# Substitutions in a minibinder against Vibrio nicotinate-nucleotide adenylyltransferase

The target was nicotinate-nucleotide adenylyltransferase from Vibrio.

Target sequence: MKKIGVFGSAFNPPSKGHMSVISRAAKDFDEIWVIPSANHAFGKDMLPLVLRERMVEALIDDIGNRQVKLVSCEPQVSDGVVYTIDLLDFLSENNEGCKFVFLCGEDNIAGFHKFHRAQEILDRHEVQGFDVIDDIRSTYIRNSISDGTIEWKDMVSPSVQHVILELIDSDKIYI

Starting binder sequence: GPFDPLKKAKTPKDYERLAYSVWSKLEAATYYAKRNGASPERVAELERQTDEALSLYKEAKRAN

Folding the sequences together gives this model.
Amino acid sequence: MKKIGVFGSAFNPPSKGHMSVISRAAKDFDEIWVIPSANHAFGKDMLPLVLRERMVEALIDDIGNRQVKLVSCEPQVSDGVVYTIDLLDFLSENNEGCKFVFLCGEDNIAGFHKFHRAQEILDRHEVQGFDVIDDIRSTYIRNSISDGTIEWKDMVSPSVQHVILELIDSDKIYI
Amino acid sequence: GPFDPLKKAKTPKDYERLAYSVWSKLEAATYYAKRNGASPERVAELERQTDEALSLYKEAKRAN
Repeated sequence: MKKIGVFGSAFNPPSKGHMSVISRAAKDFDEIWVIPSANHAFGKDMLPLVLRERMVEALIDDIGNRQVKLVSCEPQVSDGVVYTIDLLDFLSENNEGCKFVFLCGEDNIAGFHKFHRAQEILDRHEVQGFDVIDDIRSTYIRNSISDGTIEWKDMVSPSVQHVILELIDSDKIYI
Repeated sequence: GPFDPLKKAKTPKDYERLAYSVWSKLEAATYYAKRNGASPERVAELERQTDEALSLYKEAKRAN
């Protein structure tokens, strides 16, 4: 039975915080599947999925661990909103011989009852907490880019920084 | 074509949402075409369409 940690986030953009958690979690699992969220509301500084996936690929390259993989499966889970329970059920149904563990930040552990069908997640799947990698840090990165300051450069890994600079130059990021 | 969904927009906000969707799909098509070794001519056309979609989205966003 292969044990797979599932790390879901918007990655808008991915941060050094994400890198830290994924790198640490990889020690407890055979693989880490990094799964960017496919269905977010437009117009809230959310980049298209493929651009966030480019940044996640860069993050994974910087991690340099073959156990860590980008998995772009959420578009296949639903045409509409993909909830955590839908994702985990989909992964379990389509990957025999695998045990999935949902990696959840401490902030979200405290509020886990707020997840869509939270009790069903806890009944059917394993959840493991990690030190907070907060949306505030991603928000701070986005605000720094939007304001034209340089603080964001220290909050992202080197290859992610390169992708972000390309997106800034193309006038595609956080517009 | 890839811009046909914009013809179905019912409101300015609906147009913005559809323009975002068109841009998102063209970004993906361009990305995967490059990775799959599509011809330079095909990539150039996808890039032109992606730039057009981005411009339409930005204009709609500013207007709303």

All structures and binding effects described here were predicted by a model, and experiments might show otherwise.

1. The pair p.Tyr31Ser + p.Leu54Glu was predicted to diminish binding sharply. In the parent sequence, binder Tyr31 lay against target Val50 and Arg54 and hydrogen-bonded to target Glu57, while binder Leu54 rested on target Lys172. The variant could not be placed reliably on the target. Both substitutions removed nonpolar surface, a plausible cost, but their effects could not be separated.

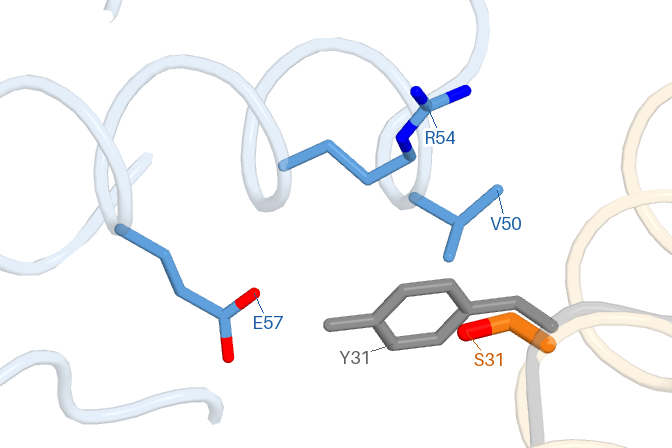
Substitution p.Tyr31Ser, overlaid on the parent's pose near target Val50, Arg54 and Glu57, with the old side chain gray, the new one orange and target residues blue. Dashes in these pictures mark polar contacts in a single prediction; the discussion ignores those that don't recur across predictions.

2. With p.Tyr57Ala, the modelled interface deteriorated. Tyr57, in the binder's third helix, had packed against target Ile175, whereas alanine made no lasting contact. Binder Glu27 gained a contact with target Pro48, but binder Glu16 and Tyr20 left target Phe42, and Tyr20 lost its hydrogen bond to the target's Met46 backbone. Removing the ring thus appeared to loosen the neighbouring helix too.

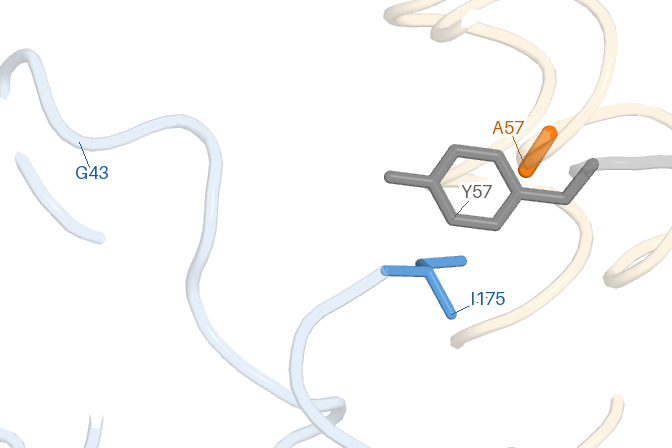
Substitution p.Tyr57Ala, shown with target Gly43 and Ile175.

3. The p.Glu27Ala variant was predicted to bind far worse. From the binder's second helix, Glu27 had packed against target Leu51 and Lys172 and formed a salt bridge with the lysine. Alanine offered neither the reach nor the charge, and no dependable binding arrangement emerged, suggesting that this ion pair helped to anchor the binder.

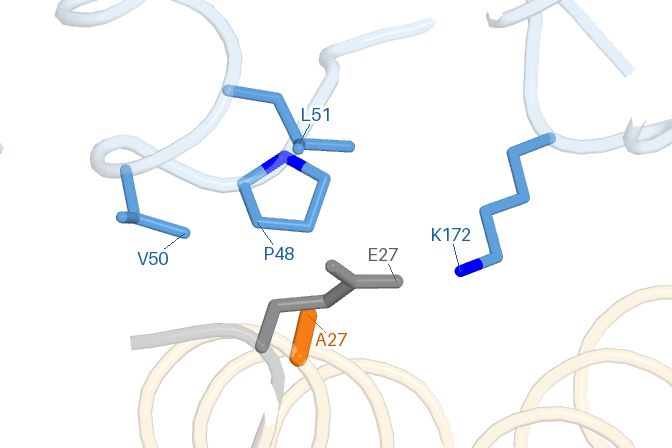
Substitution p.Glu27Ala, shown with target Pro48, Val50, Leu51 and Lys172.

4. Combining p.Trp23Ser + p.Glu27Tyr made the modelled interface deteriorate severely. Binder Trp23 had covered target Pro48, Leu51 and Lys172, a surface whose hydrocarbon portions suit a broad indole ring. Serine could cover little of it, and tyrosine could not reproduce the salt bridge of binder Glu27. The variant's position was uncertain, and either loss might have been responsible.

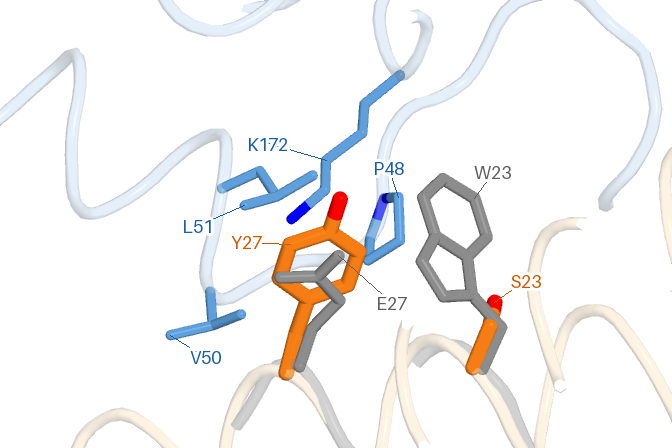
Substitutions p.Trp23Ser + p.Glu27Tyr, overlaid on the parent's pose near target Pro48, Val50, Leu51 and Lys172.

5. The substitution p.Tyr31Gln left predicted binding essentially unchanged, and the parent sequence was retained. Glutamine packed against target Val50 and Arg54 as the binder's tyrosine had, but lacked the hydrogen bond to target Glu57. Neither that bond nor the aromatic ring seemed essential, provided the side chain could still reach this patch.

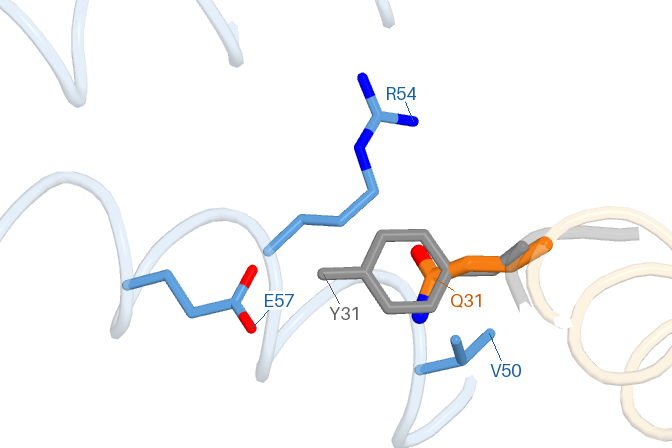
Substitution p.Tyr31Gln, shown with target Val50, Arg54 and Glu57.

6. For p.Ala28Trp, the prediction was much worse binding. Ala28, in the binder's second helix, had touched target Val50, and tryptophan did the same without finding another partner. The contacts alone did not explain the decline, although a site suited to a methyl group may have had little room for an indole.

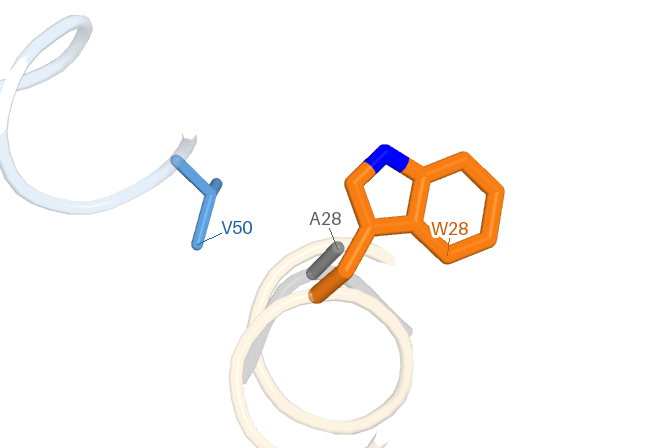
Substitution p.Ala28Trp, shown with target Val50.

7. Introducing p.Lys58Phe was predicted to diminish binding greatly. Lys58, in the binder's third helix, had formed a salt bridge with target Asp171, hydrogen-bonded to its backbone, and packed against both it and target Ile175. Phenylalanine could supply nonpolar surface but neither polar interaction, which probably explained why the model found no convincing placement for the variant.

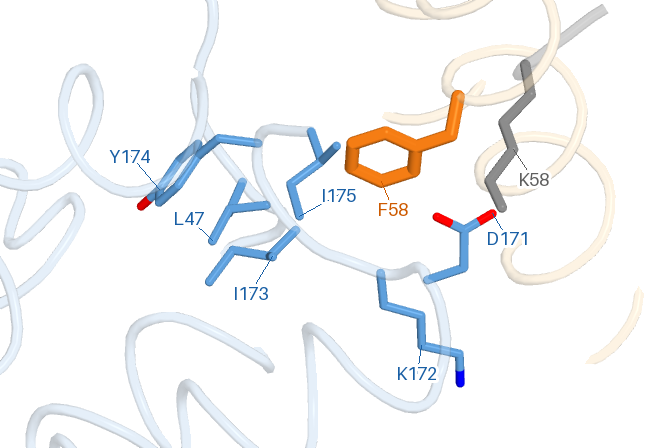
Substitution p.Lys58Phe, shown with target Leu47, Asp171, Lys172, Ile173, Tyr174 and Ile175.

8. With p.Tyr20Asn, the modelled interface improved, and the variant became the parent sequence. Binder Tyr20 had packed against target Phe42 and Pro48. Asparagine lay against target Asp45 instead, while preserving the hydrogen bond to the target's Met46 backbone. Binder Tyr57 gained a hydrogen bond to Asp45, and binder Glu27 gained contact with Pro48. In exchange, binder Glu16 and Arg17 left Phe42, Glu16 came near the like charge of Asp45, and binder Ala28 eased away from target Val50. The compact amide apparently let the binder settle against the polar part of this loop, outweighing the lost aromatic packing.

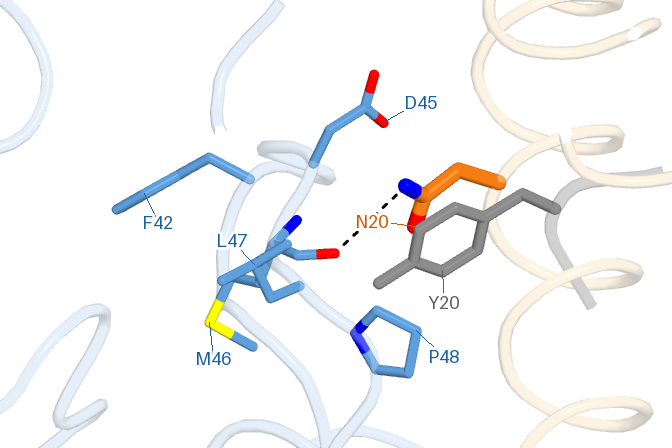
Substitution p.Tyr20Asn, shown with target Phe42, Asp45, Met46, Leu47 and Pro48.

9. The p.Glu27Asp + p.Leu54Ala variant was predicted to bind much worse than the new parent sequence, and its orientation on the target was unresolved. Binder Glu27 had touched target Pro48 and paired with target Lys172, against which binder Leu54 also packed. Aspartate kept the charge on a shorter arm, and alanine removed most of the leucine's surface. Either shortening could have weakened the hold on Lys172.

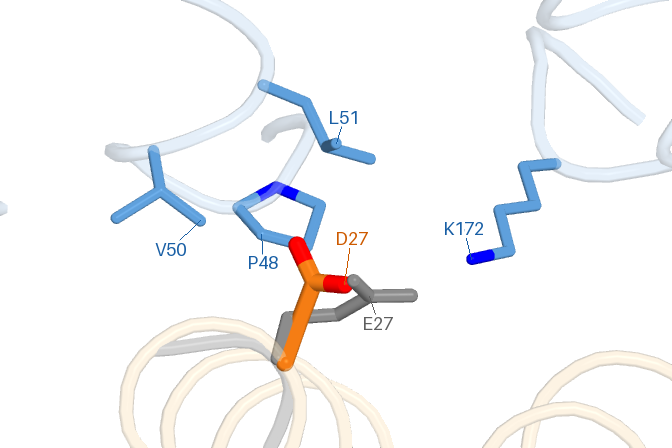
Substitution p.Glu27Asp, overlaid on the parent's pose near target Pro48, Val50, Leu51 and Lys172.

10. The modelled interface deteriorated markedly with p.Tyr57Phe. Phenylalanine still packed against target Asp45 but lacked the hydroxyl through which binder Tyr57 had hydrogen-bonded to it. Binder Asn20 also lost its contact with Asp45. Because only the hydroxyl had been removed, the result suggested that a ring alone was insufficient beside this carboxylate.

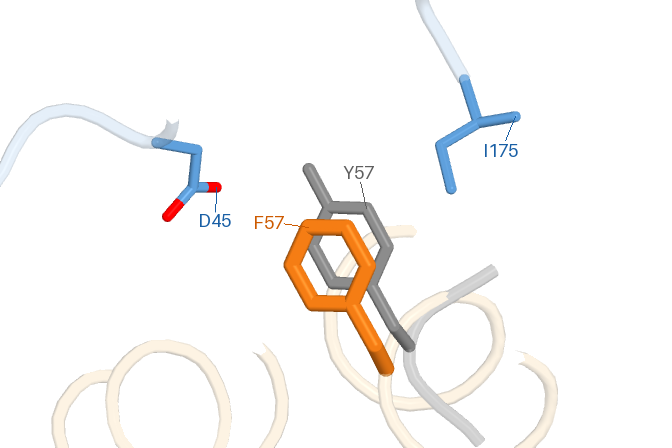
Substitution p.Tyr57Phe, shown with target Asp45 and Ile175.

11. Together, p.Glu27Leu + p.Tyr57Lys were predicted to diminish binding steeply, and no trustworthy complex was obtained. Leucine could not maintain the salt bridge from binder position 27 to target Lys172. Lysine might in principle have paired with target Asp45, but it replaced the ring and hydroxyl that binder Tyr57 had used there. Both positions had been sensitive when changed alone, so neither could be singled out.

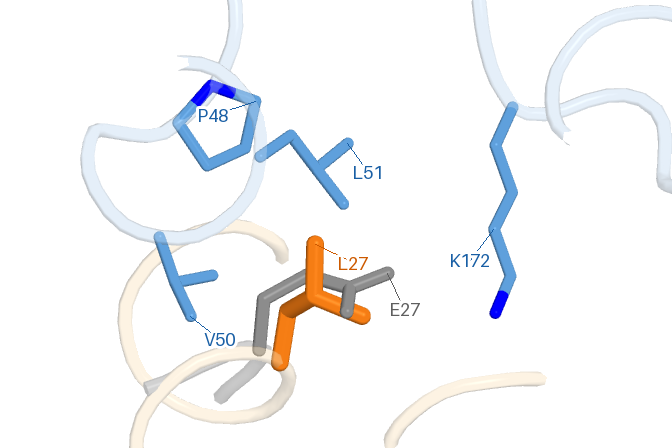
Substitution p.Glu27Leu, shown with target Pro48, Val50, Leu51 and Lys172.

12. Far worse binding was predicted for p.Ser24Trp + p.Glu27Ser. Both original binder residues had touched target Pro48, and Glu27 had also paired with target Lys172. The model could not settle on a position for the variant. Tryptophan may have crowded the proline, but losing the carboxylate at position 27 could have been enough by itself.

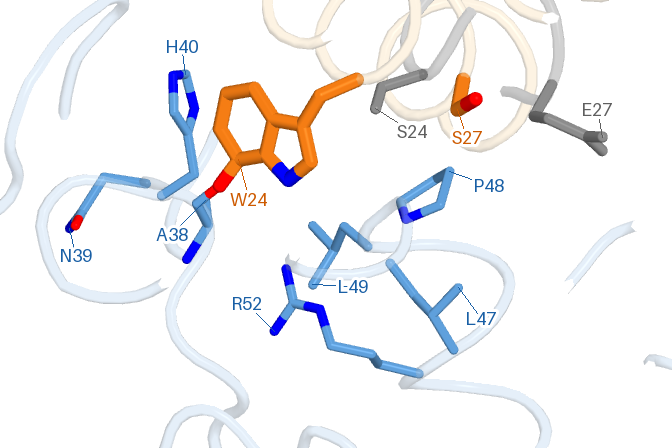
Substitutions p.Ser24Trp + p.Glu27Ser, shown with target Ala38, Asn39, His40, Leu47, Pro48, Leu49 and Arg52.

13. With p.Glu16Asp + p.Ala28Gln, the modelled interface deteriorated substantially. Binder Glu16 had sat close to the like-charged target Asp45, which the shorter aspartate only grazed. Glutamine at binder position 28 made marginal contact with target Val50, as alanine had. These small differences did not account for the outcome, though added bulk at position 28 was a possible cause.

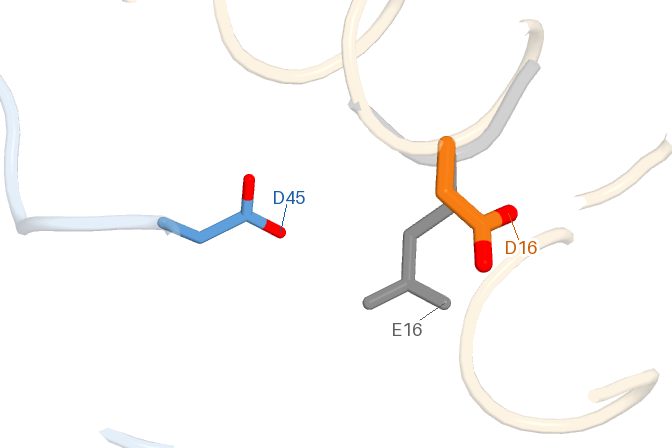
Substitution p.Glu16Asp, shown with target Asp45.

14. The charge reversal p.Lys61Glu was predicted to diminish binding strongly. Lys61, late in the binder's third helix, had packed against target Ile175, whereas glutamate had no persistent partner. Beyond the lost packing, a negative charge may have been unfavorable near the end of the target chain and the acidic target residue Asp171.

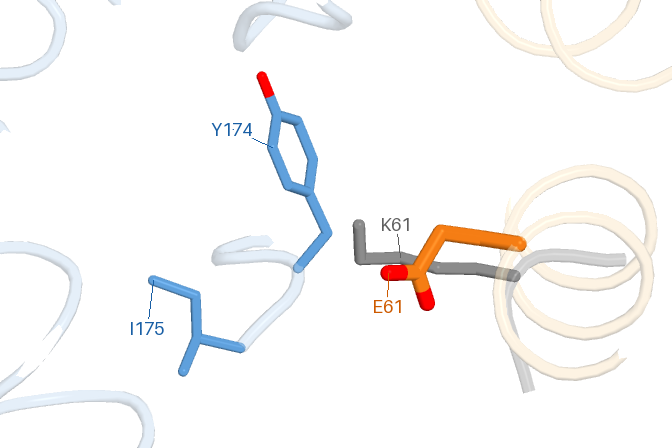
Substitution p.Lys61Glu, shown with target Tyr174 and Ile175.

15. The combination p.Gly1Asn + p.Ser24Asp was predicted to boost binding greatly, and it became the parent sequence. Binder position 1 made no sustained target contact before or after. Asp24 kept the serine's contact with target Pro48, added one with target Asn39, and hydrogen-bonded to the backbone of target Leu49. Binder Trp23 also gained packing against target Leu47, as did binder Glu16 against target Asp45. Leu49 lay at the start of a helix, where exposed backbone NH groups commonly favor a carboxylate. Asp24 was therefore the likelier contributor, although it was not tested alone.

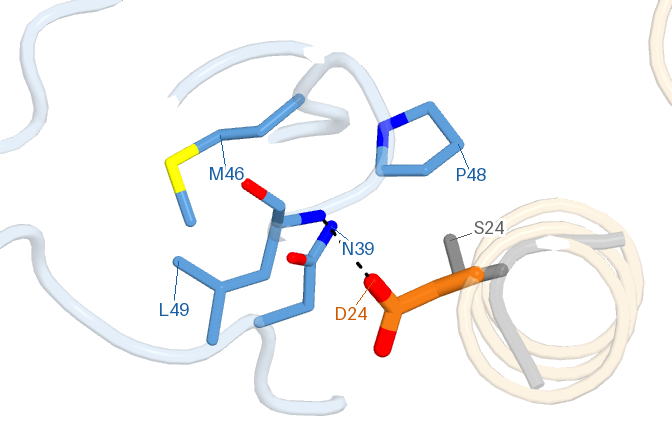
Substitution p.Ser24Asp, shown with target Asn39, Met46, Pro48 and Leu49.

16. The p.Ala28Glu variant was predicted to bind far worse. Binder Ala28 had only brushed target Val50, yet with glutamate the complex could no longer be modelled with confidence. Since tryptophan and glutamine had also appeared in poorer variants, limited space was a plausible common explanation, perhaps compounded here by a charge beside a nonpolar side chain.

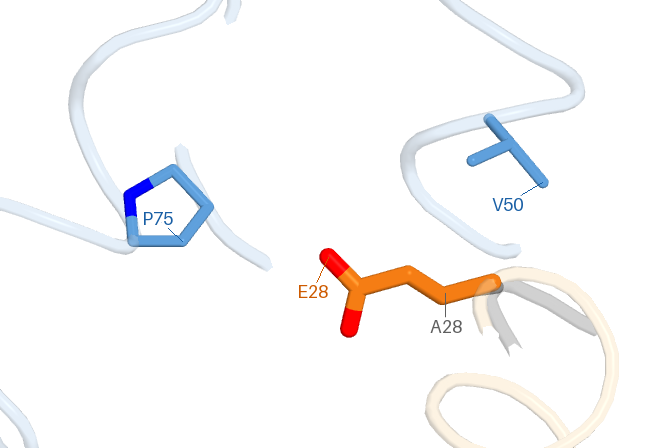
Substitution p.Ala28Glu, shown with target Val50 and Pro75.

The best design overall came from trial 15 and carried p.Gly1Asn + p.Tyr20Asn + p.Ser24Asp. It was predicted to bind far better than the starting binder, and its interface was modelled with confidence.

Final binder sequence: NPFDPLKKAKTPKDYERLANSVWDKLEAATYYAKRNGASPERVAELERQTDEALSLYKEAKRAN

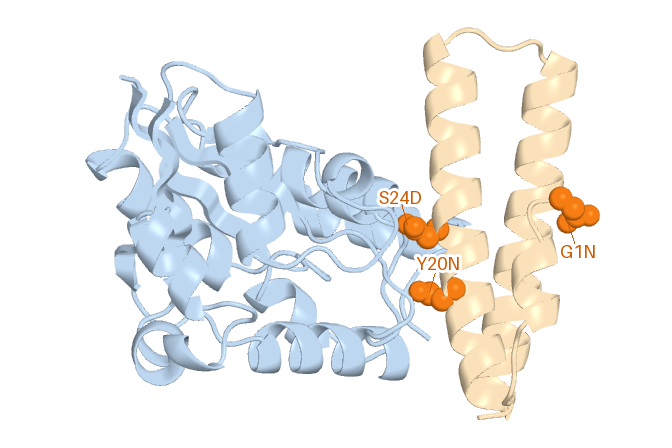
The whole final complex, with the target pale blue, the binder pale orange and the side chains that differ from the start shown as orange spheres.

The predictions favored a binder that engaged two regions of the target. Along the stretch from target Asp45 to Leu49, they favored precisely placed polar groups: a compact amide at binder position 20 for the Met46 backbone, a tyrosine hydroxyl at 57 for Asp45, and probably a short carboxylate at 24 for the Leu49 backbone. Packing against target Phe42 appeared dispensable.

Near the target's C-terminus, the predictions favored complementary charges on long side chains: glutamate at binder position 27 for target Lys172, lysine at 58 for target Asp171, and lysine at 61 against target Ile175. Binder Trp23 spanned the two regions by covering target Leu47, Pro48 and Lys172, and binder Leu54 added packing against that lysine, although neither was changed in isolation. Beside target Val50, binder position 31 accepted tyrosine or glutamine in the starting background, whereas position 28 fared best as alanine.

The predictions argued against enlarging binder position 28, removing the ring or hydroxyl of Tyr57, and replacing Glu27, Lys58 or Lys61 with side chains lacking their charge and reach.